A phenylalanine on one helix of the target, a bacterial DUF86 domain-containing protein, stood out in a site otherwise built from a methionine, alanines, tyrosines and a scattering of charged residues. The binder facing it was a nanobody.

Target sequence: MVNKNVLAARLDRLREYLDMLKAIQAYTLTDFIKDPFVYCAAERYLHLAIECLLDIGNHVISDRGYIKPDSYADVFRILGDNEVIPAPLCRELEGMASFRNLLVHDYLRLDRQKVYQIIQGKVKSLEQLAAVFAELF

Starting nanobody: QVQLVESGGGLVQPGGSLRLSCAASRSTLGFLITGWYRQAPGKERESVASHFRLNLILYADSVKGRFTISRDNAKNTVYLQMNSLKPEDTAVYYCTTIHKENRTRSWGQGTQVTVSS

In silico complex, binder last:
């Protein structure tokens, strides 16, 4: 049985990260690249949002007794295989989990334009997954 | 649309202090991002201080330890406390914010700060 208090607390935190990423969408590419404070915040919130989604996904996998993932990318694949998330969303999120691994290690500095593109185009997918998780219980 | 009005600028001697105010037309409880930018003549606008939620406040290296961003939600006002002012701080200072309800950037008209002997 999923612990509703833990899930709710994690979803509340995730909503805060997503709100910040959506706020950052208001910046133009030029302003985003030129403002190191905005780029720093964007990278931090994106990392935290993806990590939070992976943590919730691992909790669901464990609670439902699915096959244990070997990697972060496996988390979304396993959820897709068990029809927790739709296949198109699953494929998109698997790509983002690989991106999250790069962010966590921080030994290869990401192109600021790439981070901006992810924020403009992929935050909807993170919100969709958050909504899927919110509806599980 | 959030309307922002800056005040508190003026002429001050080196080493002096000013407190800039930015009065908002909406509740500052809804601010997701608050920032102060400045633009000196002939230079590009630069970020001075930014307040992001979840304990993230960033300052330009040139103002760390001298400037403090804050807010008073009861007055719907954002502040920039500027201490130990230097001639290099002379600029027009702009308040900017992004409010959670519409997520568009709002800018004030700016307030002039001049640090001169």
């Amino acid at each position: 049985m999923v612990n509703k208090n833990v899930l709710a607390a994690r979803l509340d935190r995730l909503r805060e990260y997503l709100d910040m990423l959506k706020a950052i969408q208001a910046y133009t590419l030029t302003d985003f690249i030129k403002d190191p404070f905005v780029y720093c915040a964007a990278e931090r919130y994106l990392h935290l949002a993806i990590e939070c989604l992976l943590d919730i996904g691992n909790h669901v996998i464990s609670d439902r007794g699915y096959i244990k993932p070997d990697s972060y990318a496996d988390v979304f694949r396993i959820l897709g295989d068990n029809e927790v998330i739709p296949a198109p969303l699953c494929r998109e999120l698997e790509g983002m989990a690989s991106f999250r691994n790069l962010l966590v290690h921080d030994y290869l500095r990401l192109d600021r334009q790439k981070v901006y593109q992810i924020i403009q185009g992929k935050v909807k997918s993170l919100e969709q997954l958050a909504a899927v998780f919110a509806e599980l219980f | 649309q959030v309307q922002l009005v800056e005040s508190g600028g003026g002429l001050v001697q080196p080493g002096g202090s000013l407190r800039l105010s930015c009065a908002a037309s909406r509740s500052t409880l809804g601010f997701l991002i608050t920032g102060w930018y400045r633009q000196a003549p002939g230079k590009e606008r630069e970020s001075v201080a930014s307040h992001f939620r979840l304990n993230l406040i960033l300052y330009a290296d040139s103002v760390k330890g001298r400037f403090t961003i804050s807010r008073d939600n009861a007055k719907n006002t954002v502040y920039l406390q500027m201490n130990s002012l230097k001639p290099e701080d002379t600029a027009v200072y702009y308040c900017t914010t992004i409010h959670k309800e519409n997520r568009t950037r709002s800018w004030g008209q700016g307030t002039q700060v001049t640090v001169s002997s």

Residues were numbered sequentially along each chain, not by an antibody scheme. All structures were predicted, and each replacement's effect was inferred from the modelled interface, not measured.

The target's phenylalanine, Phe37, met the nanobody's CDR2 loop and framework. CDR1 lay against the target's Met20 and Ala23, while CDR3 reached from its Asp19 to its Asp31. Each variant was made from, and compared with, the best design so far, called the incumbent.

## Variant 1: Leu32Phe + Phe52Trp

The binder's Leu32 rested on the target's Met20 and Ala23, and its Phe52 lay among the target's Met20, Phe37, Val38, Ala41 and Tyr45. Enlarging both made predicted affinity far lower. No reliable pose emerged. Crowding near Met20 was plausible, but neither replacement could be blamed separately.

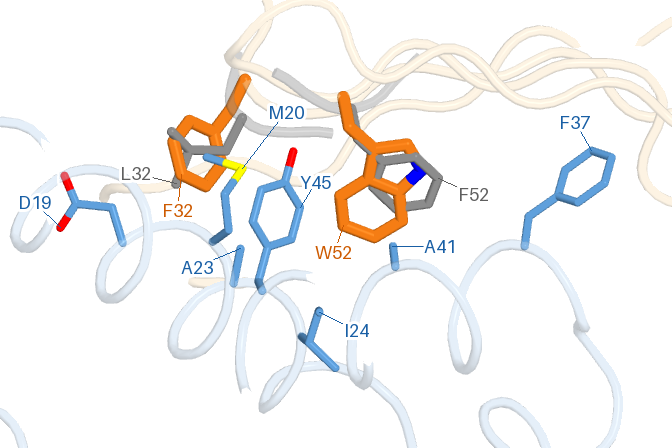
Leu32Phe + Phe52Trp beside the target's Met20, Ala23, Phe37 and Tyr45, with old side chains gray, new ones orange and target residues blue. These views use one predicted model apiece and draw its polar contacts as dashes; the text goes by what most predictions agree on, which may be fewer bonds.

## Variant 2: Arg103Lys

Arg103 in CDR3 formed a salt bridge with the target's Asp19 and leaned on its Lys22, despite their like charges. With lysine, predicted affinity was much lower. Lys103 stayed beside Lys22 but lost the bridge, probably keeping the repulsion without the compensation. The binder's Glu44 also lost its salt bridge to the target's Lys34.

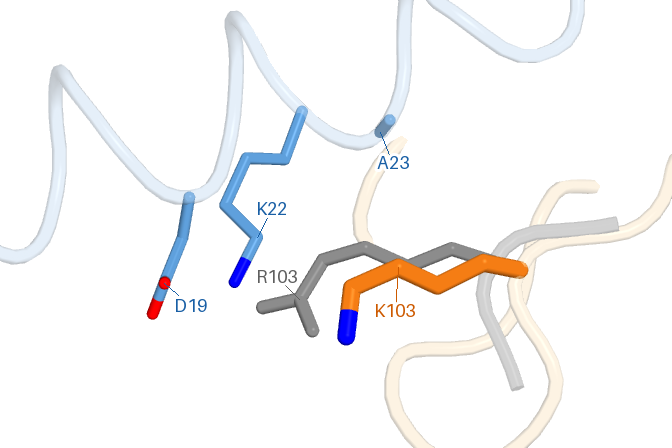
Arg103Lys with the target's Asp19, Lys22 and Ala23.

## Variant 3: Phe52Ser + Leu56Ile

Beside the binder's Phe52, its Leu56 touched the target's Ala41, Arg44 and Tyr45. This pair of replacements gave far lower predicted affinity, and the nanobody could not be placed with confidence. Serine removed a hydrophobic ring, while isoleucine moved a branch closer to the backbone; either could have spoiled the fit.

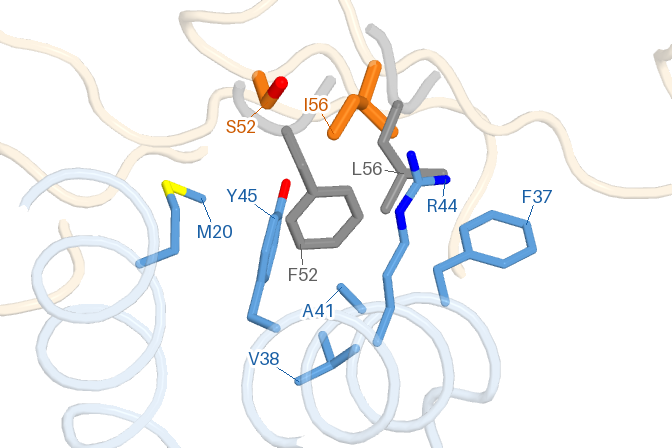
Phe52Ser + Leu56Ile, laid onto the incumbent's pose, near the target's Met20, Phe37, Ala41, Arg44 and Tyr45.

## Variant 4: Ile33Phe

Ile33 in CDR1 shared the target's Met20 and Ala23 with its neighbour Leu32. Predicted affinity was sharply lower with phenylalanine, and the model found no convincing arrangement. A rigid ring may have been too bulky so close to the target's helix.

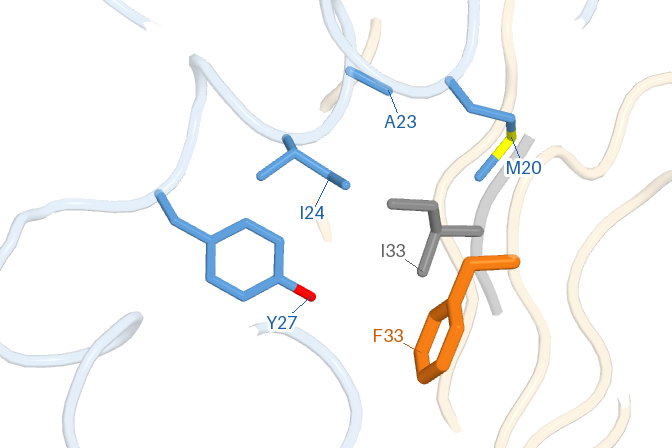
Ile33Phe with the target's Met20, Ala23, Ile24 and Tyr27.

## Variant 5: Leu56Phe

Here the binder's leucine against the target's Ala41, Arg44 and Tyr45 was changed alone. Predicted affinity came out lower. Phe56 kept the same partners, but contacts shifted elsewhere: among other changes, the binder's Ser47 gained a hydrogen bond to the target's Asp35, while Phe52 lost the target's Val38 and the Glu44 bridge disappeared. The larger ring perhaps nudged the nanobody out of position.

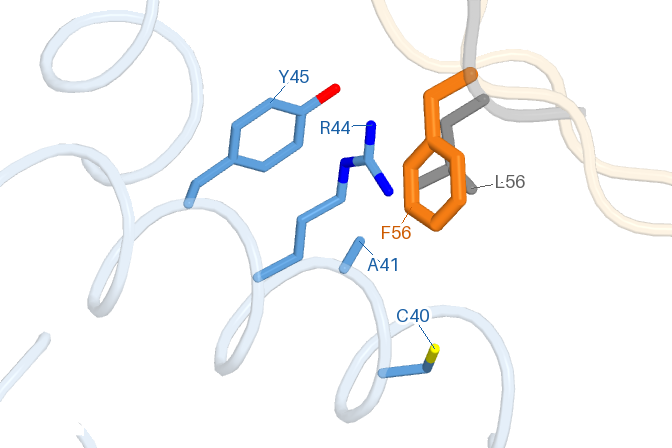
Leu56Phe with the target's Cys40, Ala41, Arg44 and Tyr45.

## Variant 6: Leu58Ile

The binder's Leu58 sat against the target's Phe37 and Cys40. Its isomer gave much lower predicted affinity and no trustworthy pose. Since size and hydrophobicity hardly changed, shape was the likely cause, isoleucine being branched right next to the backbone.

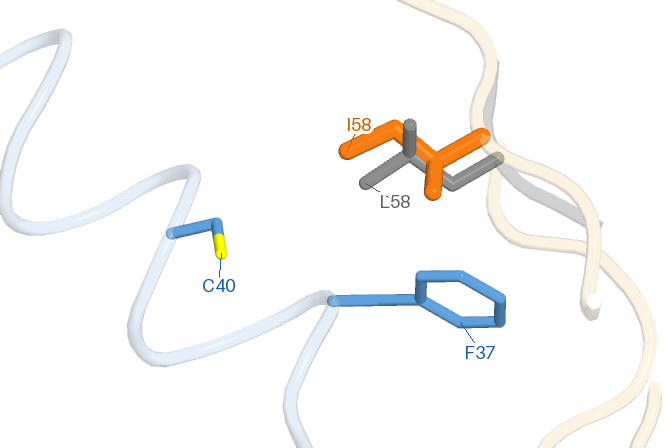
Leu58Ile with the target's Phe37 and Cys40.

## Variant 7: Arg105Leu

Arg105 in CDR3 lay along the target's Ala26 and Tyr27 and formed a salt bridge with its Asp31. Predicted affinity was higher with leucine, and this variant became the incumbent. Leu105 retained only Tyr27, and the binder's Ser47 gained a hydrogen bond to the target's Asp35. Exposed salt bridges often contribute little because water competes for both charges, so a nonpolar side chain on the tyrosine ring may have been worth more.

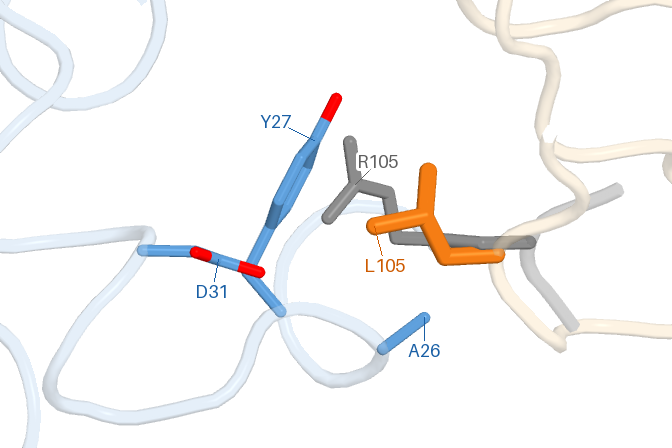
Arg105Leu with the target's Ala26, Tyr27 and Asp31.

## Variant 8: Ile98Val + Leu105Gln

In the new incumbent, Ile98 touched the target's Ala23, Ala26 and Tyr27, the last shared with Leu105. The double replacement left predicted affinity lower. Both new residues kept their partners, so the contacts did not explain the decline. Polar glutamine may have suited Tyr27 less well, though its effect could not be separated from the valine's.

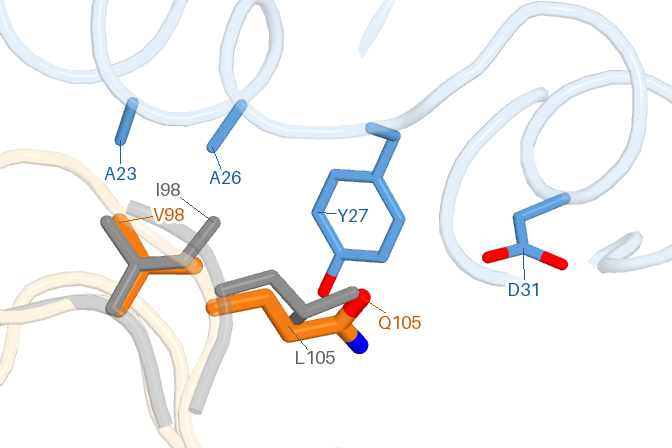
Ile98Val + Leu105Gln with the target's Ala23, Ala26, Tyr27 and Asp31.

## Variant 9: Arg53Phe

Arg53 in CDR2 touched the target's Met20 and made a backbone hydrogen bond with its Tyr45. Far lower predicted affinity followed. Yet Phe53 preserved both interactions and also reached the target's Glu16. Losing a positive charge near that acidic residue might have mattered, but the contacts offered no clear cause.

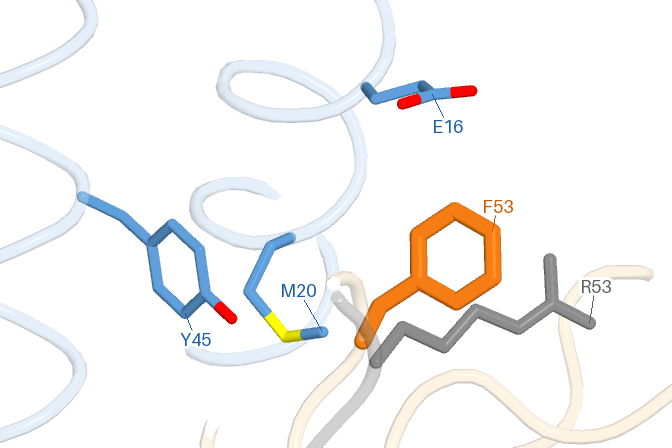
Arg53Phe with the target's Glu16, Met20 and Tyr45.

## Variant 10: Ile33Val + Ile98Thr

These two binder isoleucines met over the target's Ala23, with Ile33 extending to Met20 and Ile98 to Ala26 and Tyr27. When both were shortened, predicted affinity was much lower. Val33 and Thr98 only grazed the target, suggesting that together they left this nonpolar patch poorly covered.

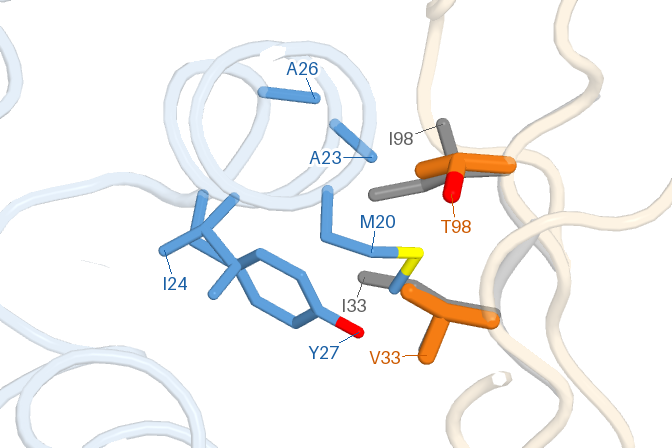
Ile33Val + Ile98Thr with the target's Met20, Ala23, Ala26 and Tyr27.

## Variant 11: Ile98Val + Arg103Tyr

The binder's Ile98 still covered the target's Ala23, Ala26 and Tyr27, and Arg103 still bridged to Asp19 beside Lys22. The result was higher predicted affinity, so both replacements joined Leu105 in the incumbent. Val98 touched only Ala23, while Tyr103 hydrogen-bonded to Asp19 and lay against Lys22 and Ala23. Tyrosine plausibly satisfied the aspartate without repelling the lysine, although neither replacement was tested alone.

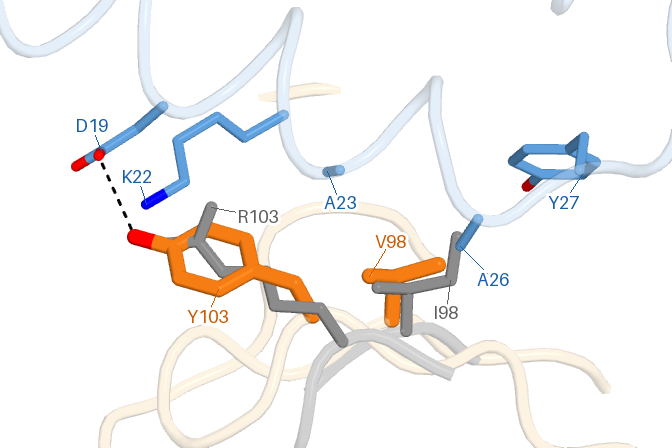
Ile98Val + Arg103Tyr with the target's Asp19, Lys22, Ala23, Ala26 and Tyr27.

## Variant 12: Leu56Lys + Val98Phe

The binder's Leu56 adjoined the target's Ala41, Arg44 and Tyr45, and Val98 rested on its Ala23. Predicted affinity was far lower for this combination, which yielded no dependable pose. Lysine could have been repelled by Arg44, phenylalanine could have crowded the helix, or both.

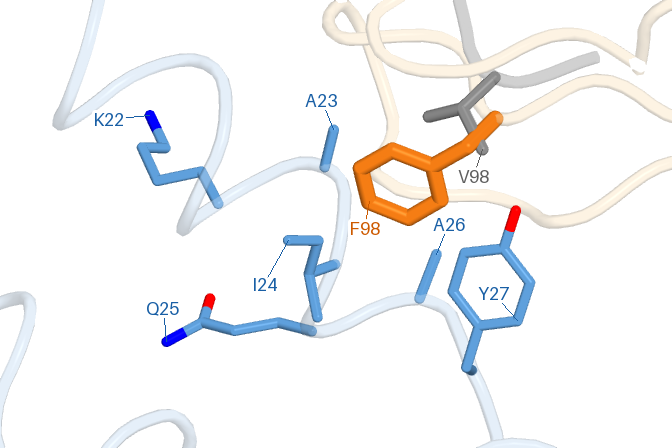
Val98Phe, laid onto the incumbent's pose, near the target's Ala23, Ile24, Ala26 and Tyr27.

## Variant 13: Leu32Glu

The binder's leucine on the target's Met20 and Ala23 was exchanged for an acid. Much lower predicted affinity resulted, with the placement left uncertain. A carboxylate would probably have been costly to bury there, particularly with the target's Glu16 and Asp19 nearby.

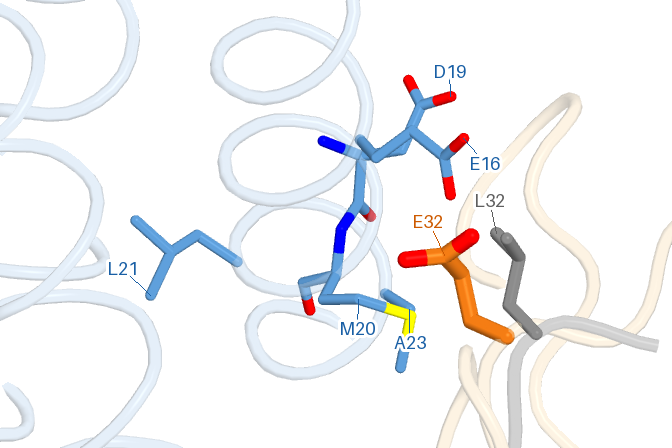
Leu32Glu, laid onto the incumbent's pose, near the target's Glu16, Asp19, Met20 and Ala23.

## Variant 14: Gly30Ser

Gly30 in CDR1 had no consistent contact with the target. Predicted affinity was essentially unchanged, and the incumbent stayed. Serine made no lasting contact either, as suited a position outside the interface.

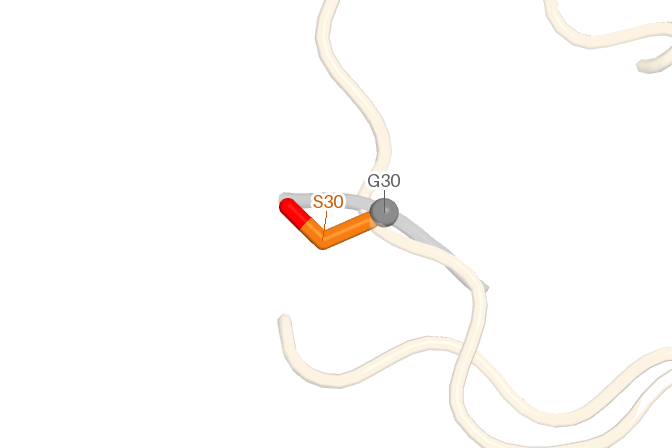
Gly30Ser, with no target residue close enough to be drawn.

## Variant 15: Phe52Gly + Leu54Phe

The binder's Phe52 spanned the target's surface from Met20 to Phe37 and Tyr45, while Leu54 touched its Glu16 and Tyr17. This variant had lower predicted affinity. Gly52 merely brushed the target, and Phe54 added Tyr45 to the leucine's partners. Elsewhere, the binder's Ile33 moved from Met20 to Phe37, its Ser47 lost contact, and its Arg45 bridged to the target's Asp31. The new ring and this rearrangement may have partly offset the missing one, since the decline was milder than in the other variants lacking Phe52.

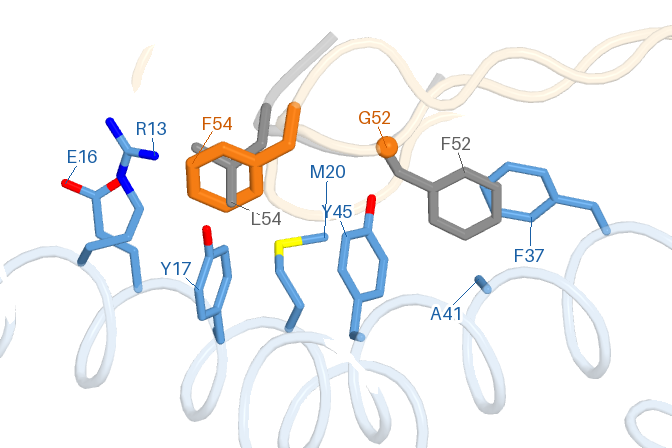
Phe52Gly + Leu54Phe with the target's Glu16, Tyr17, Met20, Phe37 and Tyr45.

## Variant 16: Leu58Phe

The binder's Leu58, on the target's Phe37 and Cys40, was given an aromatic ring. Predicted affinity remained about level, and the incumbent was retained. Phe58 kept both partners and added Ala41. Like leucine, phenylalanine is unbranched at its first side-chain carbon, which could explain why it was tolerated when isoleucine was not.

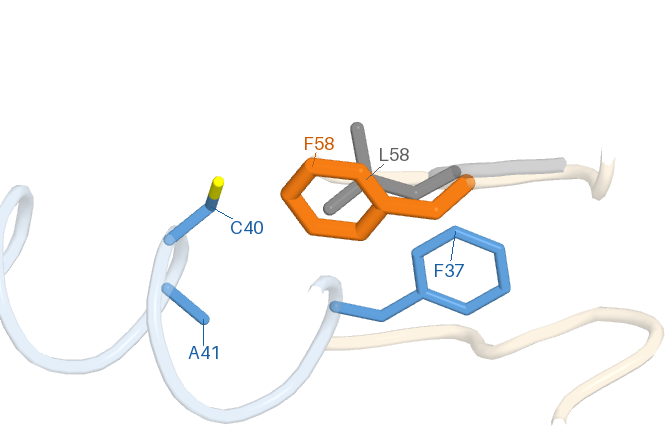
Leu58Phe with the target's Phe37, Cys40 and Ala41.

## The final design

The best design was variant 11, carrying Ile98Val + Arg103Tyr + Arg105Leu, all in CDR3. Its predicted affinity was higher than the starting nanobody's, and its interface was modelled with confidence. It also showed a salt bridge from the binder's Lys100 to the target's Asp19.

Final nanobody: QVQLVESGGGLVQPGGSLRLSCAASRSTLGFLITGWYRQAPGKERESVASHFRLNLILYADSVKGRFTISRDNAKNTVYLQMNSLKPEDTAVYYCTTVHKENYTLSWGQGTQVTVSS

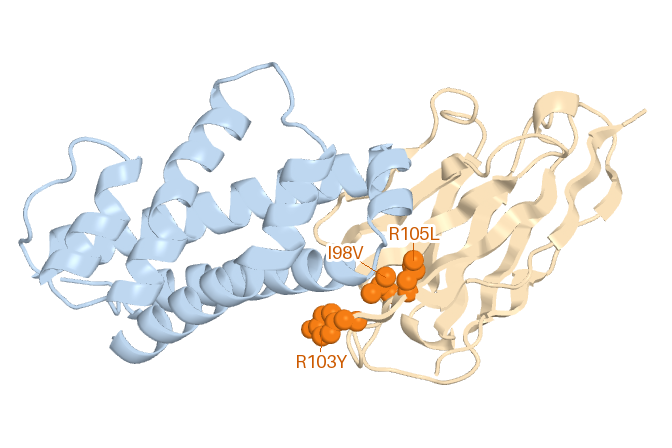
The final complex, with the target pale blue, the binder pale orange and the side chains that differ from the start as orange spheres.

## What the target wanted

The predictions favored a closely fitted hydrophobic centre: binder Leu32 and Ile33 on the target's Met20 and Ala23, Phe52 between its Met20, Phe37 and Tyr45, and Leu56 by its Ala41. Every variant altering these positions fared worse, though Phe52 was never changed alone. Binder position 58 accepted leucine or phenylalanine against Phe37, and position 53 preferred arginine to phenylalanine.

In CDR3, the predictions favored leucine at 105 on the target's Tyr27, and tyrosine at 103 hydrogen-bonding to its Asp19, paired with valine at 98. They argued against an acid at binder position 32, rings at 33 or 56, isoleucine at 58, lysine at 103, and shrinking 33 and 98 together.